Substitutions in a minibinder for Thermincola adenylate cyclase

The target was adenylate cyclase from Thermincola, possibly a single domain of it: MRIITSNQDVYKLALYLYELLMNQGLTKAAGMLEEVIEACWATSTEALQNHGQAFAYILQNHAEQLPETVKTAVEEAVKFIDELLNK

The starting minibinder was: SLLDELEEAYERGNVPEALRLIGRKFRNYARRFRAVAAALAEEEEEDEELEEEKERVKEMYLLYMDLPDAVEDGDPEAFRKAAEEIAAL

In silico complex, binder last:
């Protein structure tokens, strides 16, 4: 079953992930999502590119601190973004 | 009205003007979400009022994110629906 099937799923995940990281005290990682969430993107391509960069950082540095279902969702989001942007 | 202005900007293909019209409110919702999420992270007990505010702000934020999607997709019905919901705020 796929968790991430739309741009809205990506945006929702970013907000949820920000909440999770703040609750865990992972301020630097949360700060990267804060910048992405607060930016006013001109296009969904620009929004997705920047969301994907933040998600990749979190996977590289904090994957072990994520619940397995959240880690899977973040991995799916990166794949979804890559597929949309590299078509 | 905001709705009229958004529709007019869309019909002209003027994405920067549409984003200018909503940008201040969008950033305000994003900052409010962050502030509420941070406040909830500091609390030891449940705070139903803050949880409800967080969910309301998330909904508003996600409505604004529908506009860039609709513009890039070239979907006038999606744009109009998002603009109507945003204008009702």
């Amino acid at each position: 079953m796929r968790i991430i099937t739309s741009n809205q799923d990506v945006y929702k995940l970013a907000l949820y992930l920000y909440e999770l990281l703040m609750n865990q005290g992972l301020t630097k990682a949360a700060g990267m999502l804060e910048e992405v969430i607060e930016a006013c993107w001109a296009t969904s391509t620009e929004a997705l590119q920047n969301h994907g960069q933040a998600f990749a950082y979190i996977l590289q540095n904090h994957a072990e601190q994520l619940p397995e279902t959240v880690k899977t969702a973040v991995e799916e989001a990166v794949k979804f973004i890559d597929e949309l942007l590299n078509k | 009205s905001l709705l009229d202005e958004l529709e007019e900007a869309y019909e002209r293909g003027n994405v920067p003007e549409a984003l200018r019209l909503i940008g201040r409110k969008f950033r305000n919702y994003a900052r409010r979400f962050r502030a509420v999420a941070a406040a909830l992270a500091e609390e030891e007990e449940e705070d139903e009022e803050l949880e409800e505010e967080k969910e309301r702000v998330k909904e508003m934020y996600l409505l604004y994110m529908d506009l860039p999607d609709a513009v890039e997709d070239g979907d006038p019905e999606a744009f109009r629906k998002a603009a109507e919901e945003i204008a009702a705020l």

Every structure and outcome here reflects a computer's prediction of the interface, and none came from an experiment.

1. We began with R34Q/L62Q, which was far inferior to the starting design by the score. On the binder's second helix, R34 had formed salt bridges with target E34 and E38; on its third, L62 had rested against target Q8, Y11 and K12. Two glutamines removed both a charge and a hydrophobic surface, and the variant could not be placed reliably, so we cannot apportion the blame.

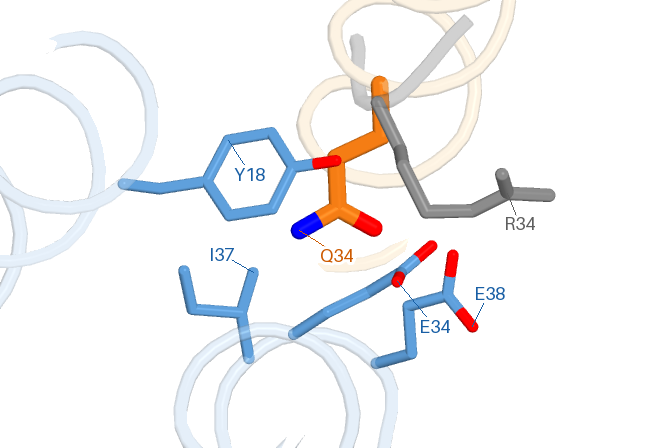
R34Q beside target Y18, E34, I37 and E38, with the old side chain gray, the new one orange and target residues blue. The close-ups each come from a single predicted structure, whose polar contacts are dashed; only those that persist from model to model count as bonds in the text.

2. F33M, on the second helix, was inferior by the score. The phenylalanine had lain against target L15, Y18 and E19, whereas the methionine variant's position was uncertain. A flexible chain may fill that patch less well than a flat ring.

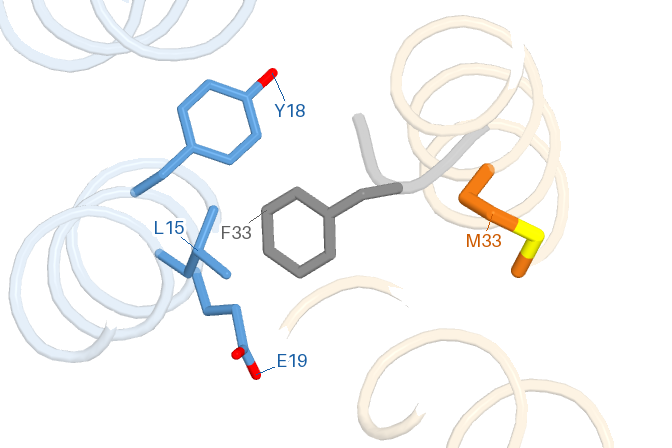
F33M, laid onto the earlier design's pose, with target L15, Y18 and E19.

3. A37V/E72N proved superior by the score and became the running best. Binder A37 had touched only target Y18; the larger valine also reached E19 and M22. On the third helix, E72 had hydrogen-bonded to target S44 and T45, while asparagine bonded to the backbone of target A42. Fuller packing by valine is a plausible explanation, though either substitution could have contributed.

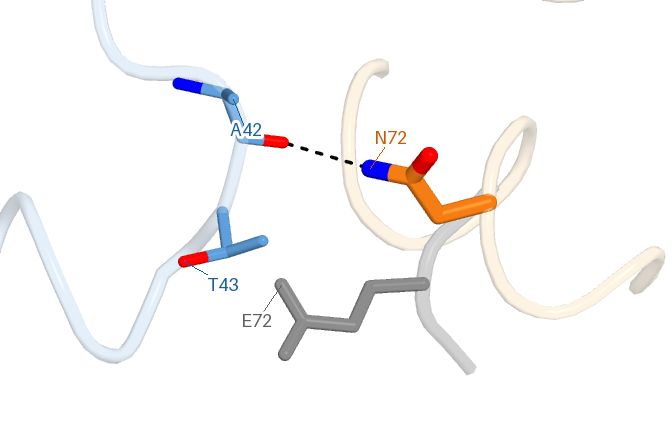
E72N near target A42 and T43, with the old binder laid onto the new pose.

4. With K58F/M65L, the variant was far inferior to the running best. Both positions lay on the third helix, K58 against target L15 and M65 against target Y11 and W41. No dependable binding mode emerged. Perhaps these sites suited long, flexible chains better than a ring or a branch.

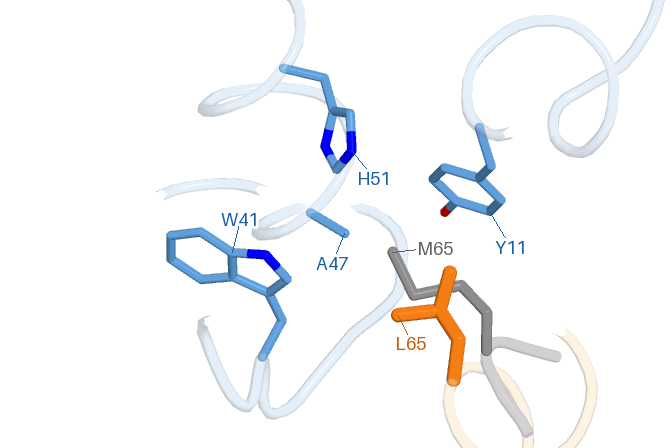
M65L with target Y11, W41, A47 and H51.

5. F26N/A30L, both on the second helix, scored as inferior. Binder F26 had covered the target loop at A39, C40 and W41, but asparagine only grazed target I37. Leucine at 30 met the same target residues as alanine, I37 and E38. Uncovering the loop probably cost something, although binder V37 also lost packing.

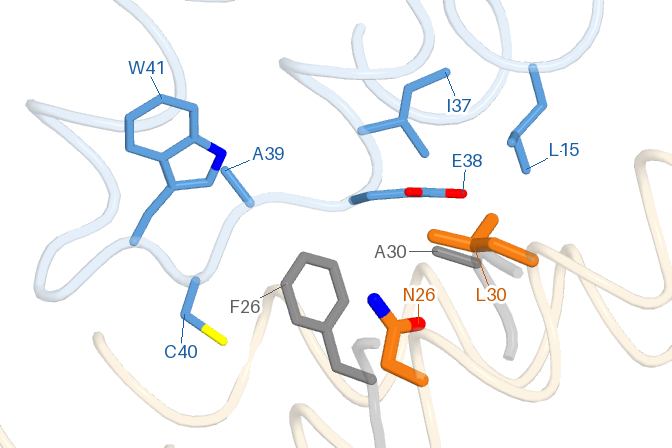
F26N/A30L with target L15, I37 and the stretch from E38 to W41.

6. For R34L/V37L, the result was inferior by the score. Leucine at binder 34 still touched target Y18, E34 and E38 but could not form salt bridges. Leucine at binder 37 kept target Y18 and E19 while losing M22. Either loss could have mattered.

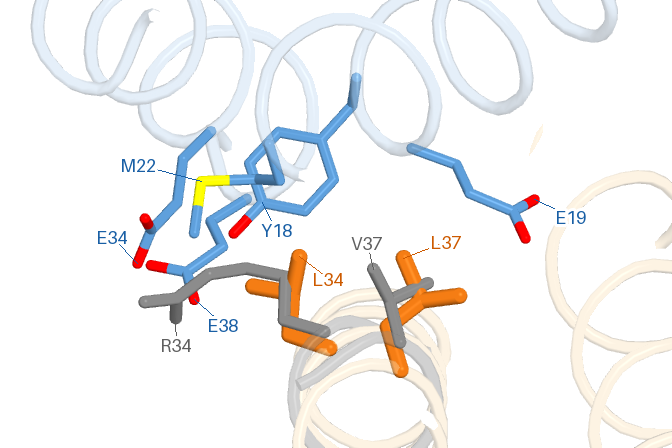
R34L/V37L with target Y18, E19, M22, E34 and E38.

7. L62K, on its own, was far inferior. The leucine had nestled among target Q8, Y11, K12 and L15, and with lysine the binder found no convincing placement. The site probably needed hydrophobic bulk, and a positive charge beside target K12 may have added repulsion.

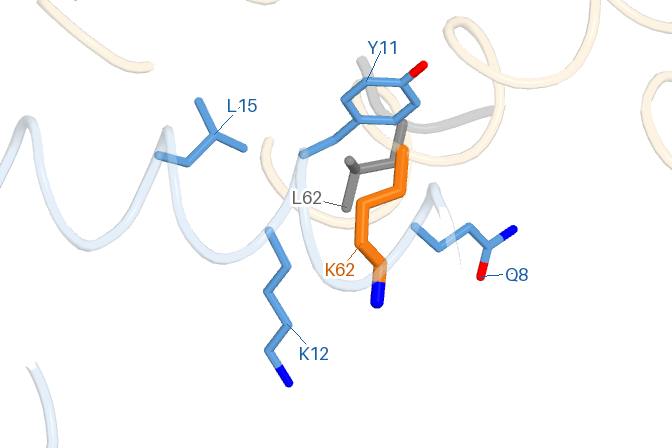
L62K with target Q8, Y11, K12 and L15.

8. The score rated V37T/L62G far inferior, and the pose was unreliable. Threonine put a hydroxyl where valine had met target Y18, E19 and M22. Glycine removed the side chain at binder 62 and may have loosened the helix. That fitted a need for leucine there, though threonine's share remained unknown.

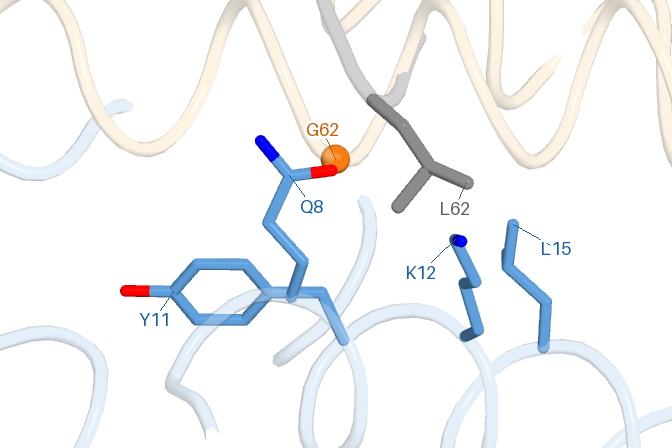
L62G with target Q8, Y11, K12 and L15.

9. L19E/F26N came out inferior to the running best. On the second helix, glutamate at 19 leaned against target A42, which leucine had only brushed. Asparagine at 26, however, gave up the ring's contacts with target A39, C40 and W41 and made no lasting replacement. Both variants carrying F26N had now lost ground, suggesting that it served this loop poorly.

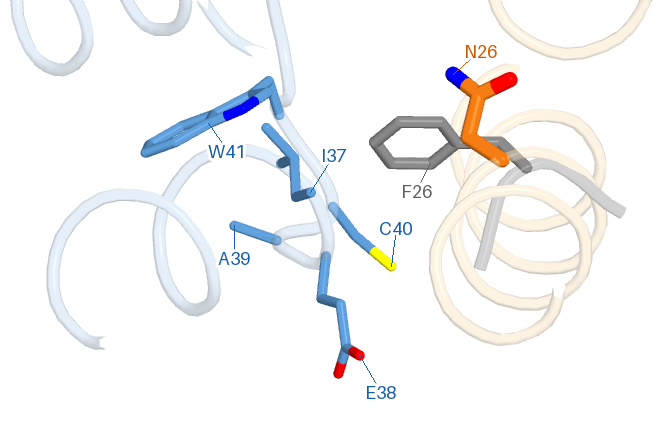
F26N with target I37, E38, A39, C40 and W41.

10. Y61W, on the third helix, was inferior by the score. Tryptophan preserved tyrosine's packing on target L15 and I37 and its hydrogen bond to the I37 backbone, and even reached target Y11. Binder F26 lost touch with target C40, but the contacts offered no clear explanation.

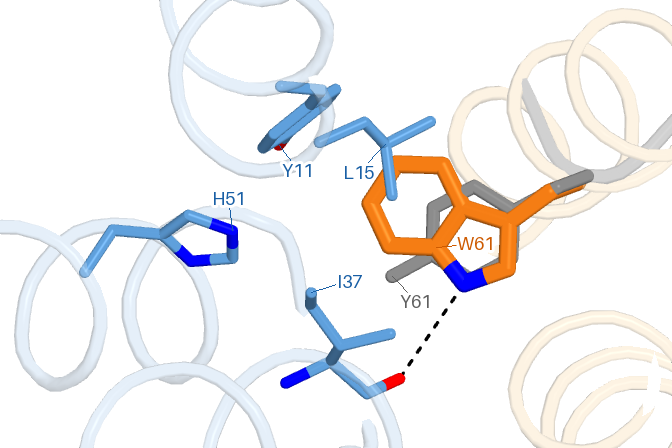
Y61W with target Y11, L15, I37 and H51.

11. P68F was far superior by the score and became the running best. Proline, on the third helix, had only skimmed target W41 and A42; phenylalanine spread across W41, A42, T43 and S44. We can infer that it filled underused space, and removing proline may also have steadied the helix. Nearby, binder D69 traded contact with target S44 for a hydrogen bond to target N7.

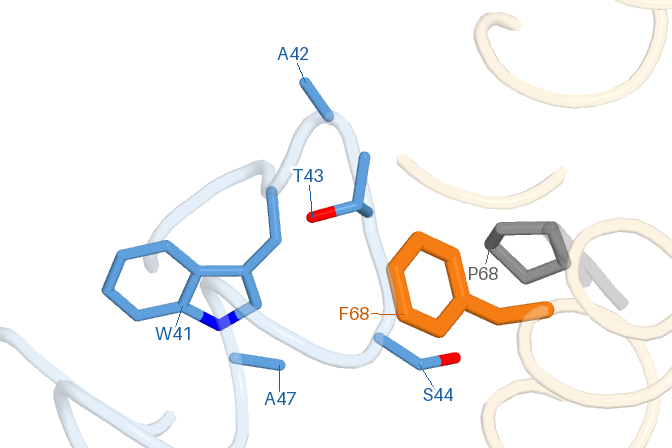
P68F with target W41, A42, T43, S44 and A47.

12. K81E left the score essentially level, and we kept the running best. Neither side chain made sustained contact with the target from this position on the fourth helix, which presumably made the charge reversal harmless.

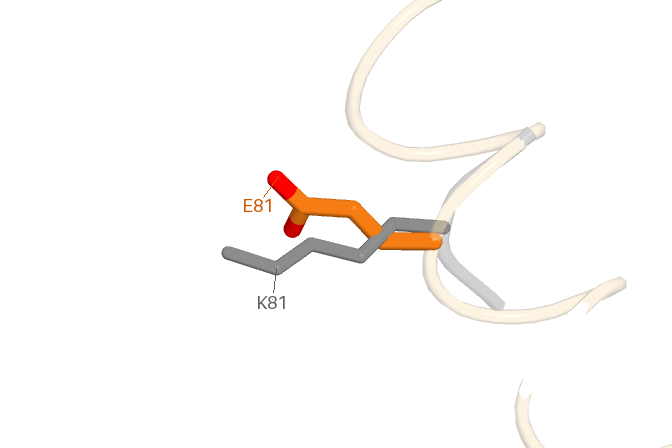
K81E, with no target residue close enough to be drawn.

13. By the score, F26K/E52A was superior, and it took over as the running best. Binder F26 had by now been touching only target C40. Lysine instead hydrogen-bonded to the backbone of target I37 and A39, as a long chain tipped with an amino group can do where carbonyls are exposed at a helix end. Binder 52 stayed off the interface, making lysine the likelier cause, though it was not tested alone.

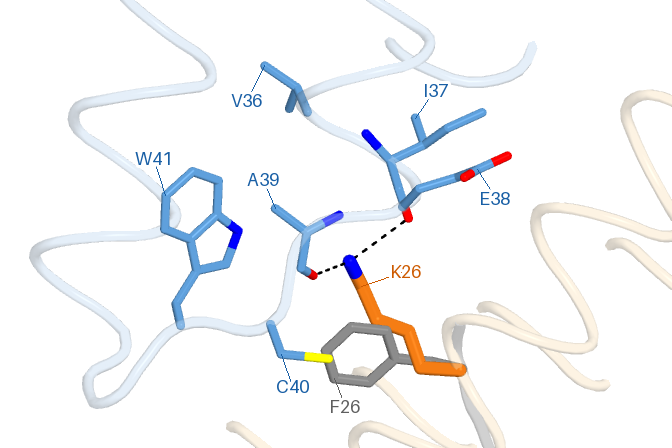
F26K with the target stretch from V36 to W41.

14. A41N/M65V produced an inferior variant. Asparagine, on the second helix, hydrogen-bonded to target N23, which alanine had hardly reached, and valine retained methionine's contact with target Y11. Yet binder L62 lost target Q8, and binder F68 lost target A47. The short, branched valine may have unsettled the neighboring packing.

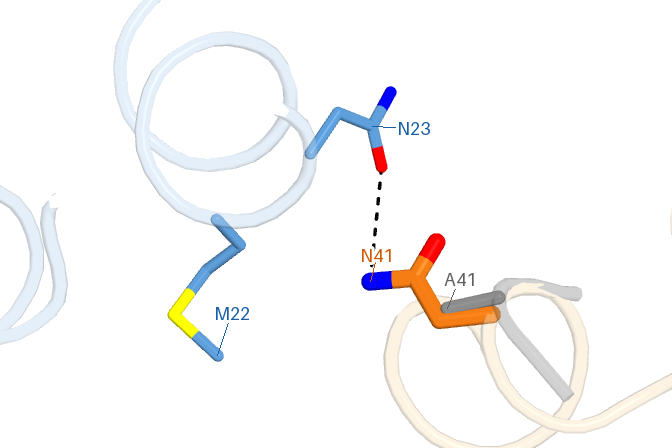
A41N with target M22 and N23.

15. K26L/Y61R also proved inferior by the score. Leucine could not make lysine's hydrogen bonds to the backbone of target I37 and A39, and it fell out of regular contact. Arginine reproduced tyrosine's contacts with target L15 and I37, including the backbone bond. That pointed toward position 26, without clearing the arginine.

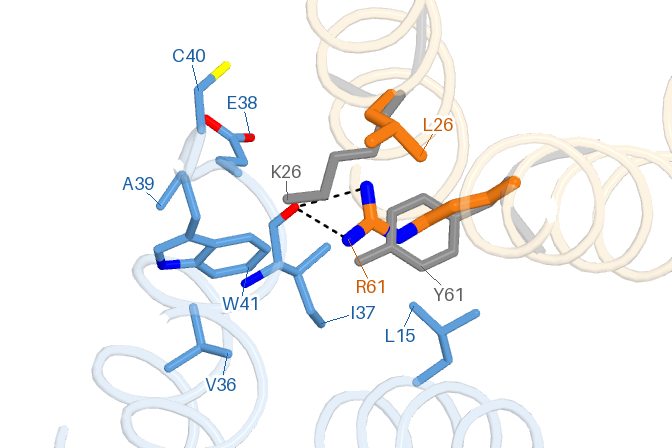
K26L/Y61R with target L15 and the stretch from V36 to W41.

16. A30W/R34W was roughly tied with the running best and was not carried forward. Tryptophan at binder 34 held on to target Y18 but gave up the salt bridges to target E34 and E38. Tryptophan at binder 30 extended beyond target I37 and E38 to L15, Y18 and E34. Added packing may have offset the lost charge pairs, so arginine was evidently replaceable in this combination.

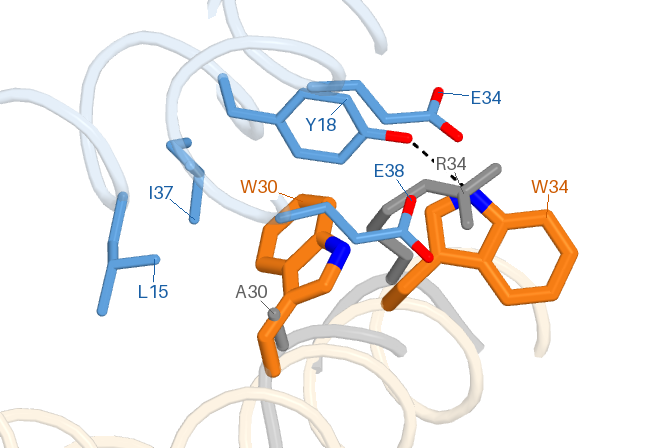
A30W/R34W with target L15, Y18, E34, I37 and E38.

17. F68L/N72D made little difference to the score and was not adopted. Leucine retained only target W41 from phenylalanine's broad footprint, while aspartate matched asparagine's contacts with target T43 and S44, including the bond to the S44 backbone. The contacts did not explain the tie, but the ring was apparently dispensable in this pairing.

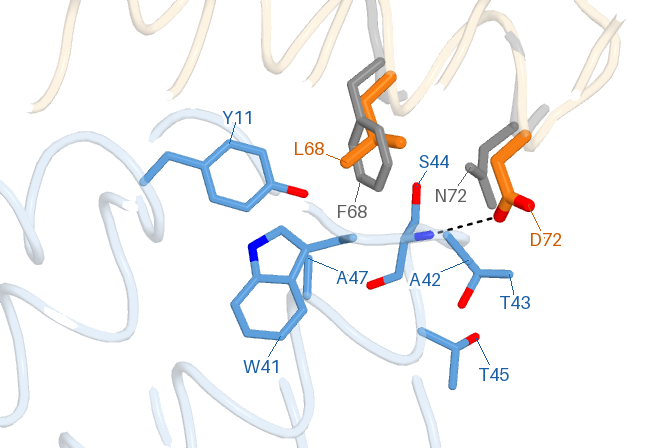
F68L/N72D with target Y11, the stretch from W41 to T45, and A47.

The overall best, from variant 13, carried F26K/A37V/E52A/P68F/E72N. It was far superior to the start by the score, with a confidently predicted interface.

Its sequence was: SLLDELEEAYERGNVPEALRLIGRKKRNYARRFRAVVAALAEEEEEDEELEAEKERVKEMYLLYMDLFDAVNDGDPEAFRKAAEEIAAL

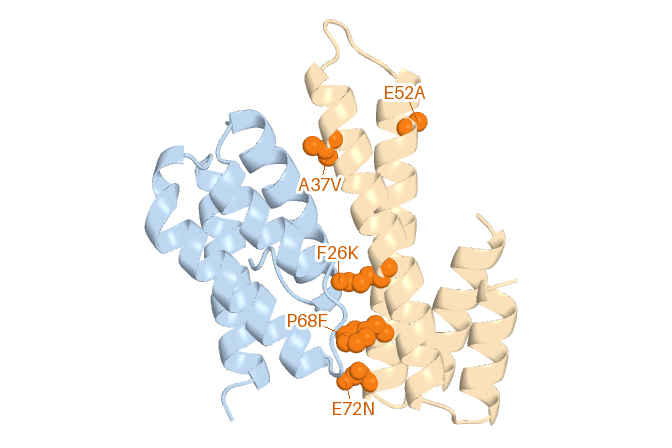
The final complex, with the target pale blue, the binder pale orange and side chains that differ from the start as orange spheres.

So what did this target want? The predictions favored hydrophobic packing from the binder's second and third helices: L62 against target Y11 and L15, F33 against L15 and Y18, and a compact V37 beside Y18. They favored a sizable hydrophobic residue at binder 68, over the target's W41 loop, where replacing proline with phenylalanine gave the clearest gain. Binder K58 and M65 were best left long and flexible, although they were changed only in pairs.

Around that core, the predictions favored hydrogen bonds to the target backbone, from binder K26 to I37 and A39, Y61 to I37, and N72 to S44. Binder R34 complemented target E34 and E38, though tryptophans at 30 and 34 did about as well.

The substitutions to avoid were lysine at binder 62, methionine at 33 and tryptophan at 61. With less certainty, since they came in pairs, the predictions also disfavored glutamine or glycine at 62 and asparagine or leucine at 26.